Biochemist: The target is the LysM peptidoglycan-binding domain-containing protein from Massilia.
Target sequence: MTDFEKWQQGLVLHSGKPHWQMYDCEVKAALGDYNRHLSGTPGYIAMDWMLIKAMLWTESGGENPQWKIKPLQIGVGTDAGMNAVLGDKEGGDLIMPPALRSSINTHTIRSNPAHNIRGGIGYLLMRMANFAHKSIREPNAPIEQTKVAPGESLERIAKRVHSTVEVMRELNPRANILHIGDVVRFQKAKVEKVITGWSPINLASIAKNYNGNGDARYLTKLEFAIGLVRKQQGAKCEQ
Starting binder: MAELIAQLNPEQRVQLAFLLNFFDNQSARARRRRREFADDDDDDDDDDADREIRQEQRAAIREFLEELLAQ

A model of the two together, with the target as the first chain:
Amino acid sequence: MTDFEKWQQGLVLHSGKPHWQMYDCEVKAALGDYNRHLSGTPGYIAMDWMLIKAMLWTESGGENPQWKIKPLQIGVGTDAGMNAVLGDKEGGDLIMPPALRSSINTHTIRSNPAHNIRGGIGYLLMRMANFAHKSIREPNAPIEQTKVAPGESLERIAKRVHSTVEVMRELNPRANILHIGDVVRFQKAKVEKVITGWSPINLASIAKNYNGNGDARYLTKLEFAIGLVRKQQGAKCEQ
Amino acid sequence: MAELIAQLNPEQRVQLAFLLNFFDNQSARARRRRREFADDDDDDDDDDADREIRQEQRAAIREFLEELLAQ
Repeated sequence: MTDFEKWQQGLVLHSGKPHWQMYDCEVKAALGDYNRHLSGTPGYIAMDWMLIKAMLWTESGGENPQWKIKPLQIGVGTDAGMNAVLGDKEGGDLIMPPALRSSINTHTIRSNPAHNIRGGIGYLLMRMANFAHKSIREPNAPIEQTKVAPGESLERIAKRVHSTVEVMRELNPRANILHIGDVVRFQKAKVEKVITGWSPINLASIAKNYNGNGDARYLTKLEFAIGLVRKQQGAKCEQ
Repeated sequence: MAELIAQLNPEQRVQLAFLLNFFDNQSARARRRRREFADDDDDDDDDDADREIRQEQRAAIREFLEELLAQ
């Protein structure tokens, strides 16, 4: 038998044991929190908790010592993915619910299994999300006017009046050349990073986004694991 | 290392398979995340990091085998 086939046999022999199910309620709770936080974003579809369970079995599994520490295997060694999801440059700051983001850090993600799971889910969702910078008008901002000062471009005017170049172009469609004293319209706005969409949820996209297709068998591992996960009665989460 | 593996019983070989699977995932994940979140495209640095990971994995596998066989 190949090492891969022995791994599959190991899952068949052991994955039904109670300790392999111990994170079922944490996964459901974590996804509940993410769903509430992300449900307003364009095209968001709630992830099936059994997909995360298949990932748990693939990444560590209940017979691995790391199961009780880093069950989803984020934060192992120098993990650029951990740094990305906990930082503010790759969209993790938009993905994580604020309550989690205020309590999770590089120490707890590595040592608290609940934080490891929530951090790993956050990393996966961050990778599956599409981001863009968009001009966002201040809520209920009135249309206001200002005059072009010497040496001002639309960009400098937008900065001075707390607007954006995009909003001002929309309000001043004929302002190709600005003359001193010209009246231009604006609304208060700023450029914000926003979630614009999501990758499809399937095992192939999960393998791509979590493992990066670095392991050619990762998709096959997930397919085998989810087949066993679906045969199990998951823990009932009555609280 | 081969001499230790040859001494394992069938259950111990399954435990080894779990560890080998774990290290495969670790290596793939480390390579992907290095490339994706770093602006450094120096292939020599990537090769050194992979060598260090493999060295650490070999040492961990040997220790794991010795602990299994000592039981």
Every structure and outcome we discuss is computed by a structural model, not measured: likely, but unverified. The first mutant carries two edits on the binder's helix 2, F to H at position 22 and E to Q at position 36. What do the old residues do, and how does the mutant fare?

Structural biologist: Binder F22 packs against target N64, Q66 and Q73, while binder E36 forms a salt bridge with target R127. The mutant is predicted to bind worse, so the start remains the best design so far. The model does not place the new side chains reliably, so there are no new contacts to read. One likely factor is charge, since neutral glutamine cannot keep a salt bridge, but the pair does not separate the two edits.

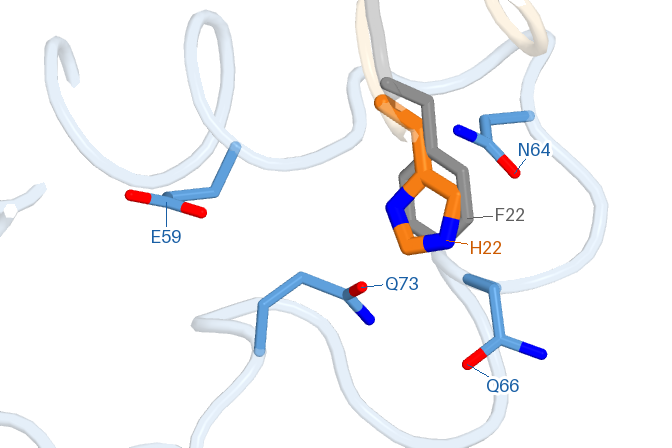
F to H at position 22, with the old side chain in gray, the new one in orange and target residues E59, N64, Q66 and Q73 in blue. Throughout, dashed lines are the polar contacts of just the one model drawn; some don't hold up in repeat predictions, and the text doesn't count them.

Biochemist: Next, A to P at position 17 and F to L at position 22, both on helix 2. A17 rests on target K6 and W7, and F22 is as before. What happens?

Structural biologist: Predicted affinity is essentially unchanged, and the best design so far stays in place. P17 keeps K6 but not W7, and L22 keeps only Q73. Elsewhere binder Q26 gains an H-bond to target Q73, while N25 loses one to target K221. Leucine is still nonpolar, which may be why position 22 tolerates it here.

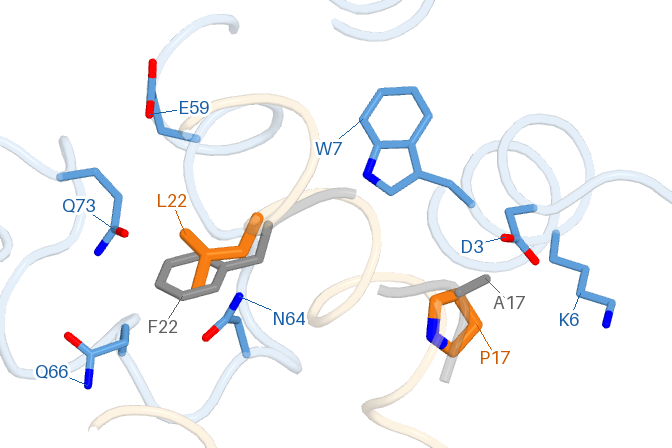
F to L at position 22 and A to P at position 17, near target residues D3, K6, W7, E59, N64, Q66 and Q73.

Biochemist: Now R to T at position 32 and F to K at position 37, toward the end of helix 2. What is at stake there?

Structural biologist: R32 packs on target G212 and lies near the like-charged R127. F37 fills a patch made by target A80, G81, A84, E90, Y123 and M126. This mutant scores far below the best design so far in the predictions and is dropped. Neither new side chain gets a dependable placement. The likely problem is a charged lysine where a largely nonpolar patch held an aromatic ring, although T32 may contribute.

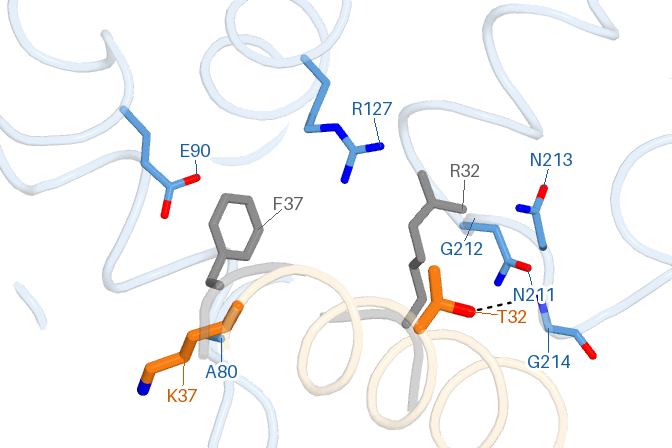
F to K at position 37 and R to T at position 32, with target residues A80, E90, R127, N211, G212, N213 and G214.

Biochemist: The next mutant has R to Q at position 13 and D to Y at position 24, again on helix 2. What do those two touch beforehand?

Structural biologist: Little that looks valuable: R13 sits near target K6, a like charge, and D24 only grazes target D215 and K221. Even so, the mutant is predicted to bind worse and is not carried forward. Q13 finds no lasting partner, and Y24 merely brushes G214. Meanwhile binder F18 loses target H14, W20 and E63. That lost aromatic packing may explain the drop, but not which edit causes it.

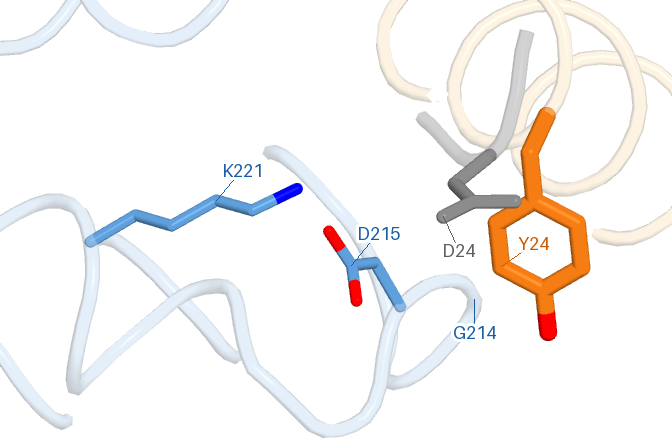
D to Y at position 24, beside target residues G214, D215 and K221.

Biochemist: Then Q to D at position 26 and R to F at position 33. What does helix 2 have to lose there?

Structural biologist: Q26 packs on target V76. R33 does much more: a salt bridge with target D79, H-bonds to Y123 and to the backbone of Y210, and packing on A80 and G81. The mutant ranks far lower by prediction, and the best design so far is kept. The new side chains have no trustworthy position. Phenylalanine has no charge to offer D79, which probably matters, though D26 changes at the same time.

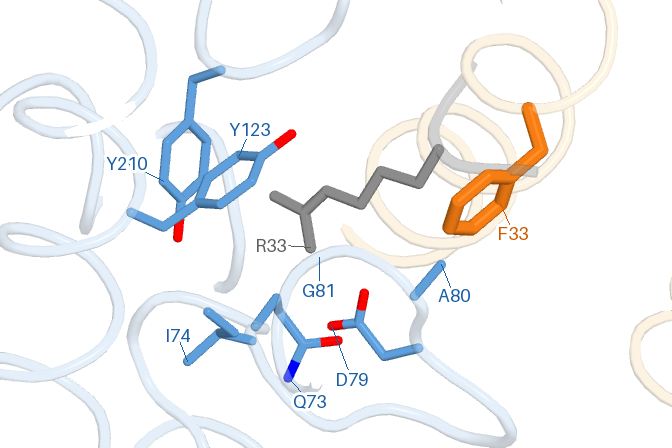
R to F at position 33, the mutant laid onto the earlier design's pose, with target residues Q73, I74, D79, A80, G81, Y123 and Y210.

Biochemist: The following mutant has D to A at position 24 and A to F at position 28. D24 makes only slight contact with target D215 and K221, and A28 packs on G214 and D215. How does it do?

Structural biologist: It is predicted to bind much worse, so it is set aside. The model is unsure where either new side chain goes. Phenylalanine is far larger than alanine, so crowding against the target is a reasonable suspicion at position 28, but the paired edits leave it unproven.

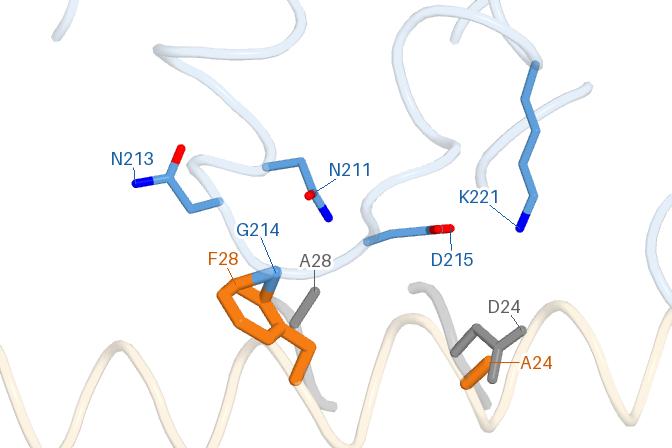
A to F at position 28 and D to A at position 24, with target residues N211, N213, G214, D215 and K221.

Biochemist: Now F to L at position 18 on helix 2, together with E to V at position 52 on helix 3. What does each old residue contribute?

Structural biologist: F18 packs on target W7, G10, L11, H14, W20 and E63, while E52 has no steady target contact. The mutant is predicted to bind better and becomes the best design so far. The contacts do not explain it well: L18 keeps only K6, and V52 touches nothing steadily. The binder's pose shifts, with L19 now on target P65 and N25 on D215, and R13 no longer near K6. Neither edit can claim the gain.

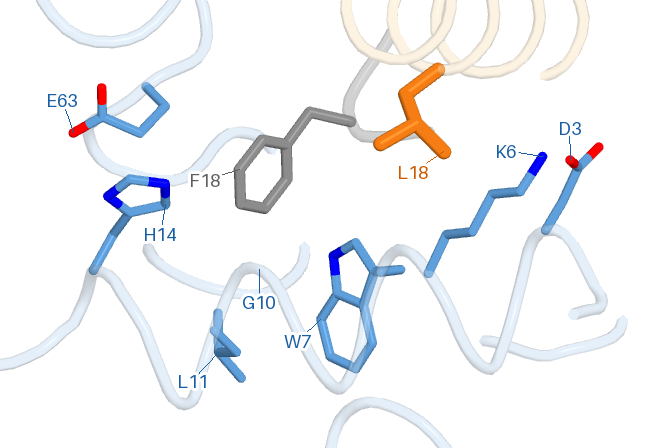
F to L at position 18, with target residues D3, K6, W7, G10, L11, H14 and E63.

Biochemist: On that design, A to T at position 28 comes with I to A at position 53 on helix 3. What do they touch?

Structural biologist: A28 just brushes target G214, and I53 packs on V76 and G77. Predicted affinity falls sharply, and the best design so far is unchanged. Neither replacement is placed with any certainty. Alanine offers less nonpolar surface than isoleucine, a plausible part of the loss, with T28 as a possible partner in it.

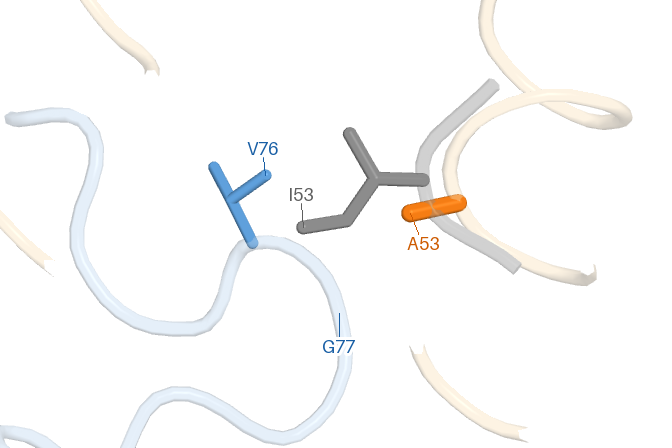
I to A at position 53, the mutant laid onto the earlier design's pose, with target residues V76 and G77.

Biochemist: Next come E to I at position 36 and F to W at position 37. E36 still pairs with target R127, and F37 packs on A80, G81, A84, E90 and Y123. Does the mutant hold up?

Structural biologist: It ranks far lower in the predictions and is not kept. The model gives no clear view of the new contacts. Isoleucine cannot form a salt bridge with R127, which likely hurts. Whether tryptophan is also too large for its patch cannot be told from this pair.

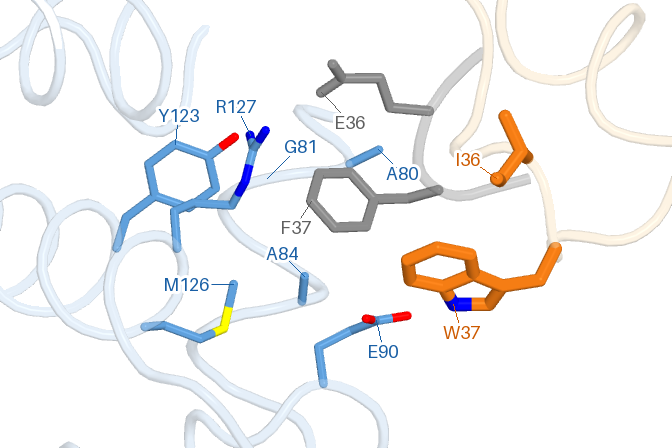
F to W at position 37 and E to I at position 36, the mutant laid onto the earlier design's pose, with target residues A80, G81, A84, E90, Y123, M126 and R127.

Biochemist: What about N to I at position 25, on helix 2, with I to L at position 61, on helix 3?

Structural biologist: N25 packs on target D215, and I61 reaches nothing steadily. The mutant is predicted to bind far worse, leaving the best design so far as it was. Yet I25 still packs on D215, L61 remains without a target contact, and binder R33 even gains an H-bond to target Y123. Only L19's packing on P65 disappears. The contacts do not account for so large a drop.

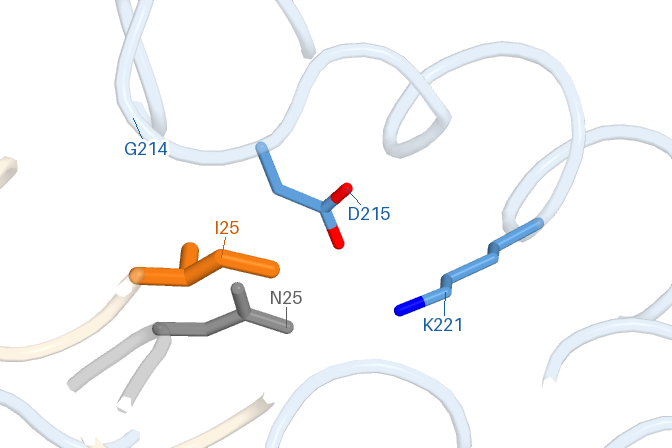
N to I at position 25, with target residues G214, D215 and K221.

Biochemist: Then a single edit, A to V at position 60 on helix 3. Does A60 touch the target?

Structural biologist: Not steadily. With valine there, the mutant scores above the best design so far in the predictions and replaces it. V60 now packs on target P65. A larger nonpolar side chain meeting a nonpolar proline is the likely reason, and here the edit stands alone.

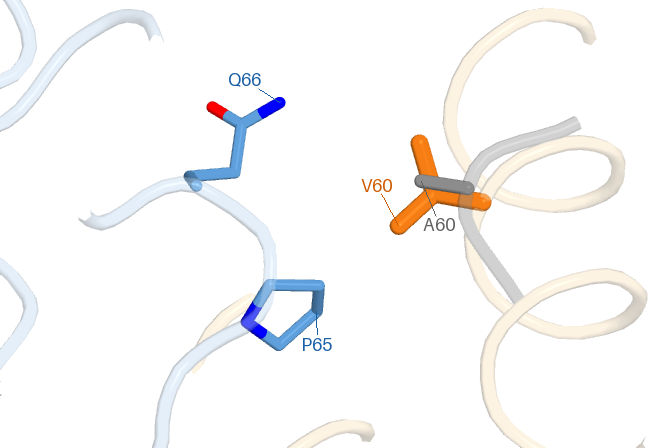
A to V at position 60, with target residues P65 and Q66.

Biochemist: The next mutant has L to F at position 18 and R to V at position 32. L18 packs on target K6 and W7, and R32 packs on N213 and H-bonds to its backbone. What is the outcome?

Structural biologist: Predicted affinity rises, and this becomes the best design so far. F18 again packs on W7, G10, L11, H14, W20 and E63, while V32 only skims N213 and G214. The recovered aromatic packing probably helps, but V32 arrives with it, so the credit stays shared.

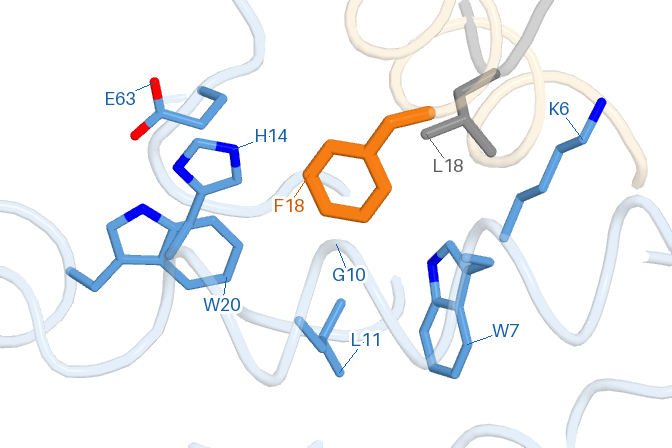
L to F at position 18, with target residues K6, W7, G10, L11, H14, W20 and E63.

Biochemist: Now D to E at position 45, in the loop, and F to K at position 64 on helix 3. What do they do at the interface?

Structural biologist: D45 does nothing steady, and F64 packs on target P65. The mutant is predicted to bind worse and goes no further. E45 still makes no target contact. K64 stays on P65 and adds an H-bond to the backbone of target E63, but binder F37 loses R127. Trading an aromatic ring for a charged chain beside proline may cost more than the H-bond returns.

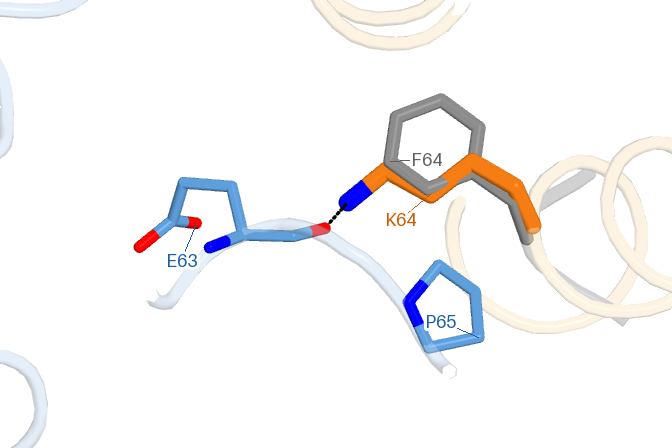
F to K at position 64, with target residues E63 and P65.

Biochemist: A single edit follows: A to Q at position 38, in the loop after helix 2. Is it near the target?

Structural biologist: No, A38 has no steady target contact, and neither does Q38. Still, the mutant is predicted to bind far worse, so the best design so far stands. Binder F22 loses target G61, and R33 loses its H-bond to Y123. An indirect effect of the larger, polar side chain is possible, but the contacts do not show how it would arise.

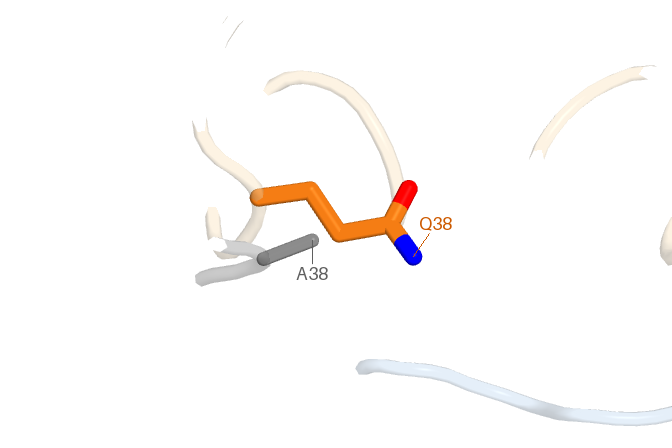
A to Q at position 38, where no target residue is close enough to be drawn.

Biochemist: Next, F to D at position 22 and E to D at position 36. Where do the old side chains sit now?

Structural biologist: F22 packs on target W7, T58, E59, S60 and G61, and E36 lightly touches R127. The mutant ranks far lower by prediction and is discarded. D22 H-bonds to N64 and Q73, D36 has no steady contact, and the pose shifts. The likely cost is replacing a broad aromatic contact with a small charged group, though D36 may add to it.

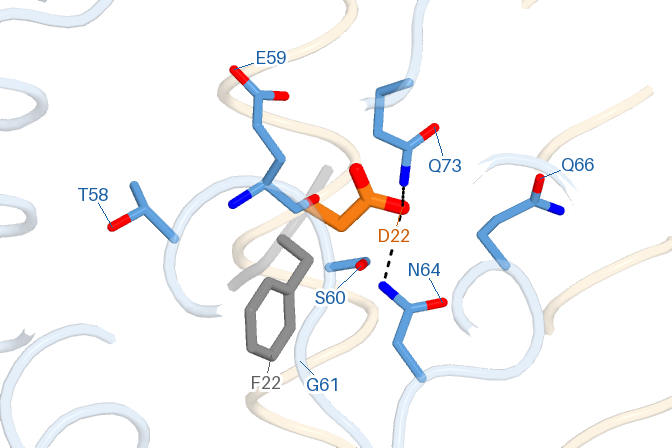
F to D at position 22, with target residues T58, E59, S60, G61, N64, Q66 and Q73.

Biochemist: Then L to I at position 19 and F to L at position 64. L19 packs on target N64, and F64 on P65. Are these gentle swaps?

Structural biologist: They look mild, yet the mutant is predicted to bind far worse and is rejected. I19 moves to P65, L64 to Q66, and the pose shifts. Binder F18 loses H14, and F22 loses W7 and T58. Leucine lacks the aromatic ring of phenylalanine, which may matter at position 64, but the edits cannot be separated.

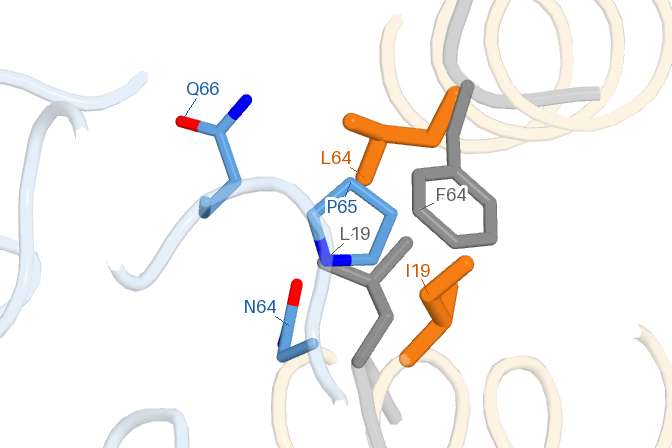
F to L at position 64 and L to I at position 19, the old binder laid onto the new pose, with target residues N64, P65 and Q66.

Biochemist: Position 53 returns, alone this time: I to T. What does I53 touch now?

Structural biologist: Only target G77, and lightly. Even so, the mutant scores far below the best design so far in the predictions and is not adopted. T53 has no steady contact, and binder E56 loses its salt bridge with target K70. Binder N21 and N25 gain H-bonds, evidently without making up for it. Threonine is more polar than isoleucine, a likely drawback here.

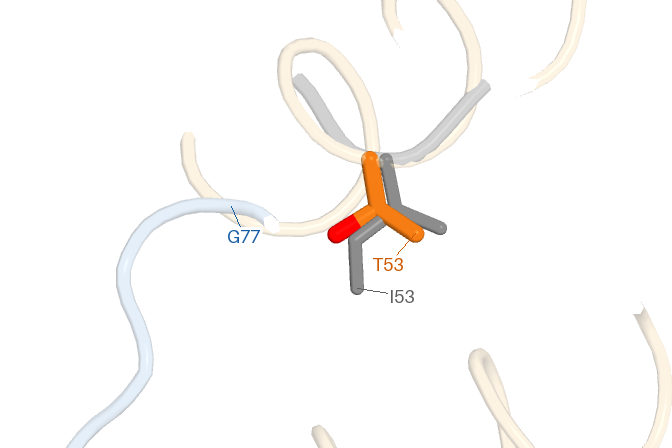
I to T at position 53, with target residue G77.

Biochemist: Now N to F at position 25 and V to R at position 32, both on helix 2. N25 packs on target D215, and V32 barely meets N213 and G214. What changes?

Structural biologist: The mutant is predicted to bind better and becomes the best design so far. F25 packs on D215, R217, Y218 and K221. R32 forms a salt bridge with D215, H-bonds to the backbone of N211 and N213, and packs on G212. Wider aromatic packing and a new charge pair both plausibly help, but their shares are unknown.

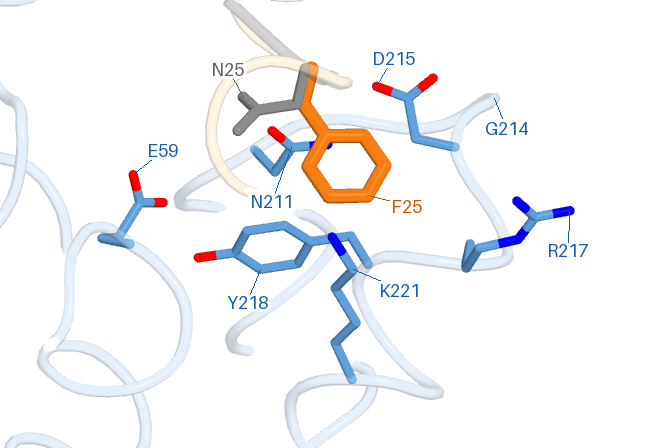
N to F at position 25, with target residues E59, N211, G214, D215, R217, Y218 and K221.

Biochemist: Which design stands at the end, and how does it differ from the start?

Structural biologist: This last mutant is the best overall, and it is predicted to bind far better than the start. It keeps three net changes: F25, V52 and V60. Positions 18 and 32 are back to their original F and R.
Final binder: MAELIAQLNPEQRVQLAFLLNFFDFQSARARRRRREFADDDDDDDDDDADRVIRQEQRAVIREFLEELLAQ

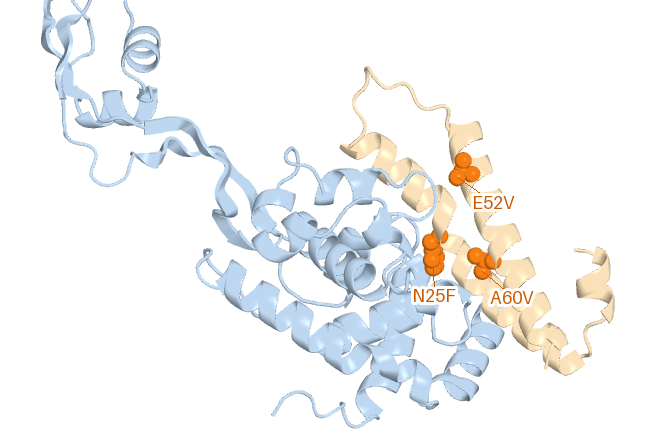
The whole final complex, with the target in pale blue, the binder in pale orange and the side chains that differ from the start shown as orange spheres.

Biochemist: So what does this target want from a binder?

Structural biologist: The predictions favor a helix 2 that presents aromatic side chains flanked by charged ones. F18 covers target W7, L11, H14 and W20, although leucine there also came with a gain in one pairing. Position 22 favors a nonpolar side chain: leucine held level, while the mutants with histidine and aspartate fell. F37 suits its patch, and both mutants that replaced it did far worse. At position 25, phenylalanine came with a gain and isoleucine with a large loss, each alongside another edit.

Biochemist: And the charges?

Structural biologist: They match the target's. Binder R33 pairs with target D79, R32 with D215, R29 with E59, E36 with R127, D24 with K221 and E56 with K70. Every mutant that changed R33, E36 or D24 is predicted to bind worse, always with a second edit present. Position 32 is less strict, since valine was part of one improvement.

Biochemist: What about helix 3, and what should be avoided?

Structural biologist: There the predictions favor nonpolar side chains: V60 and F64 against target P65, and I53 near G77. The evidence is cleanest for V60 and for keeping I53 rather than threonine, because those edits were tried alone. They advise against polar or charged replacements at 22, 53 and 64, and against enlarging A28, though that last case rests on paired edits. A38 is best left alone too, even though the contacts do not say why.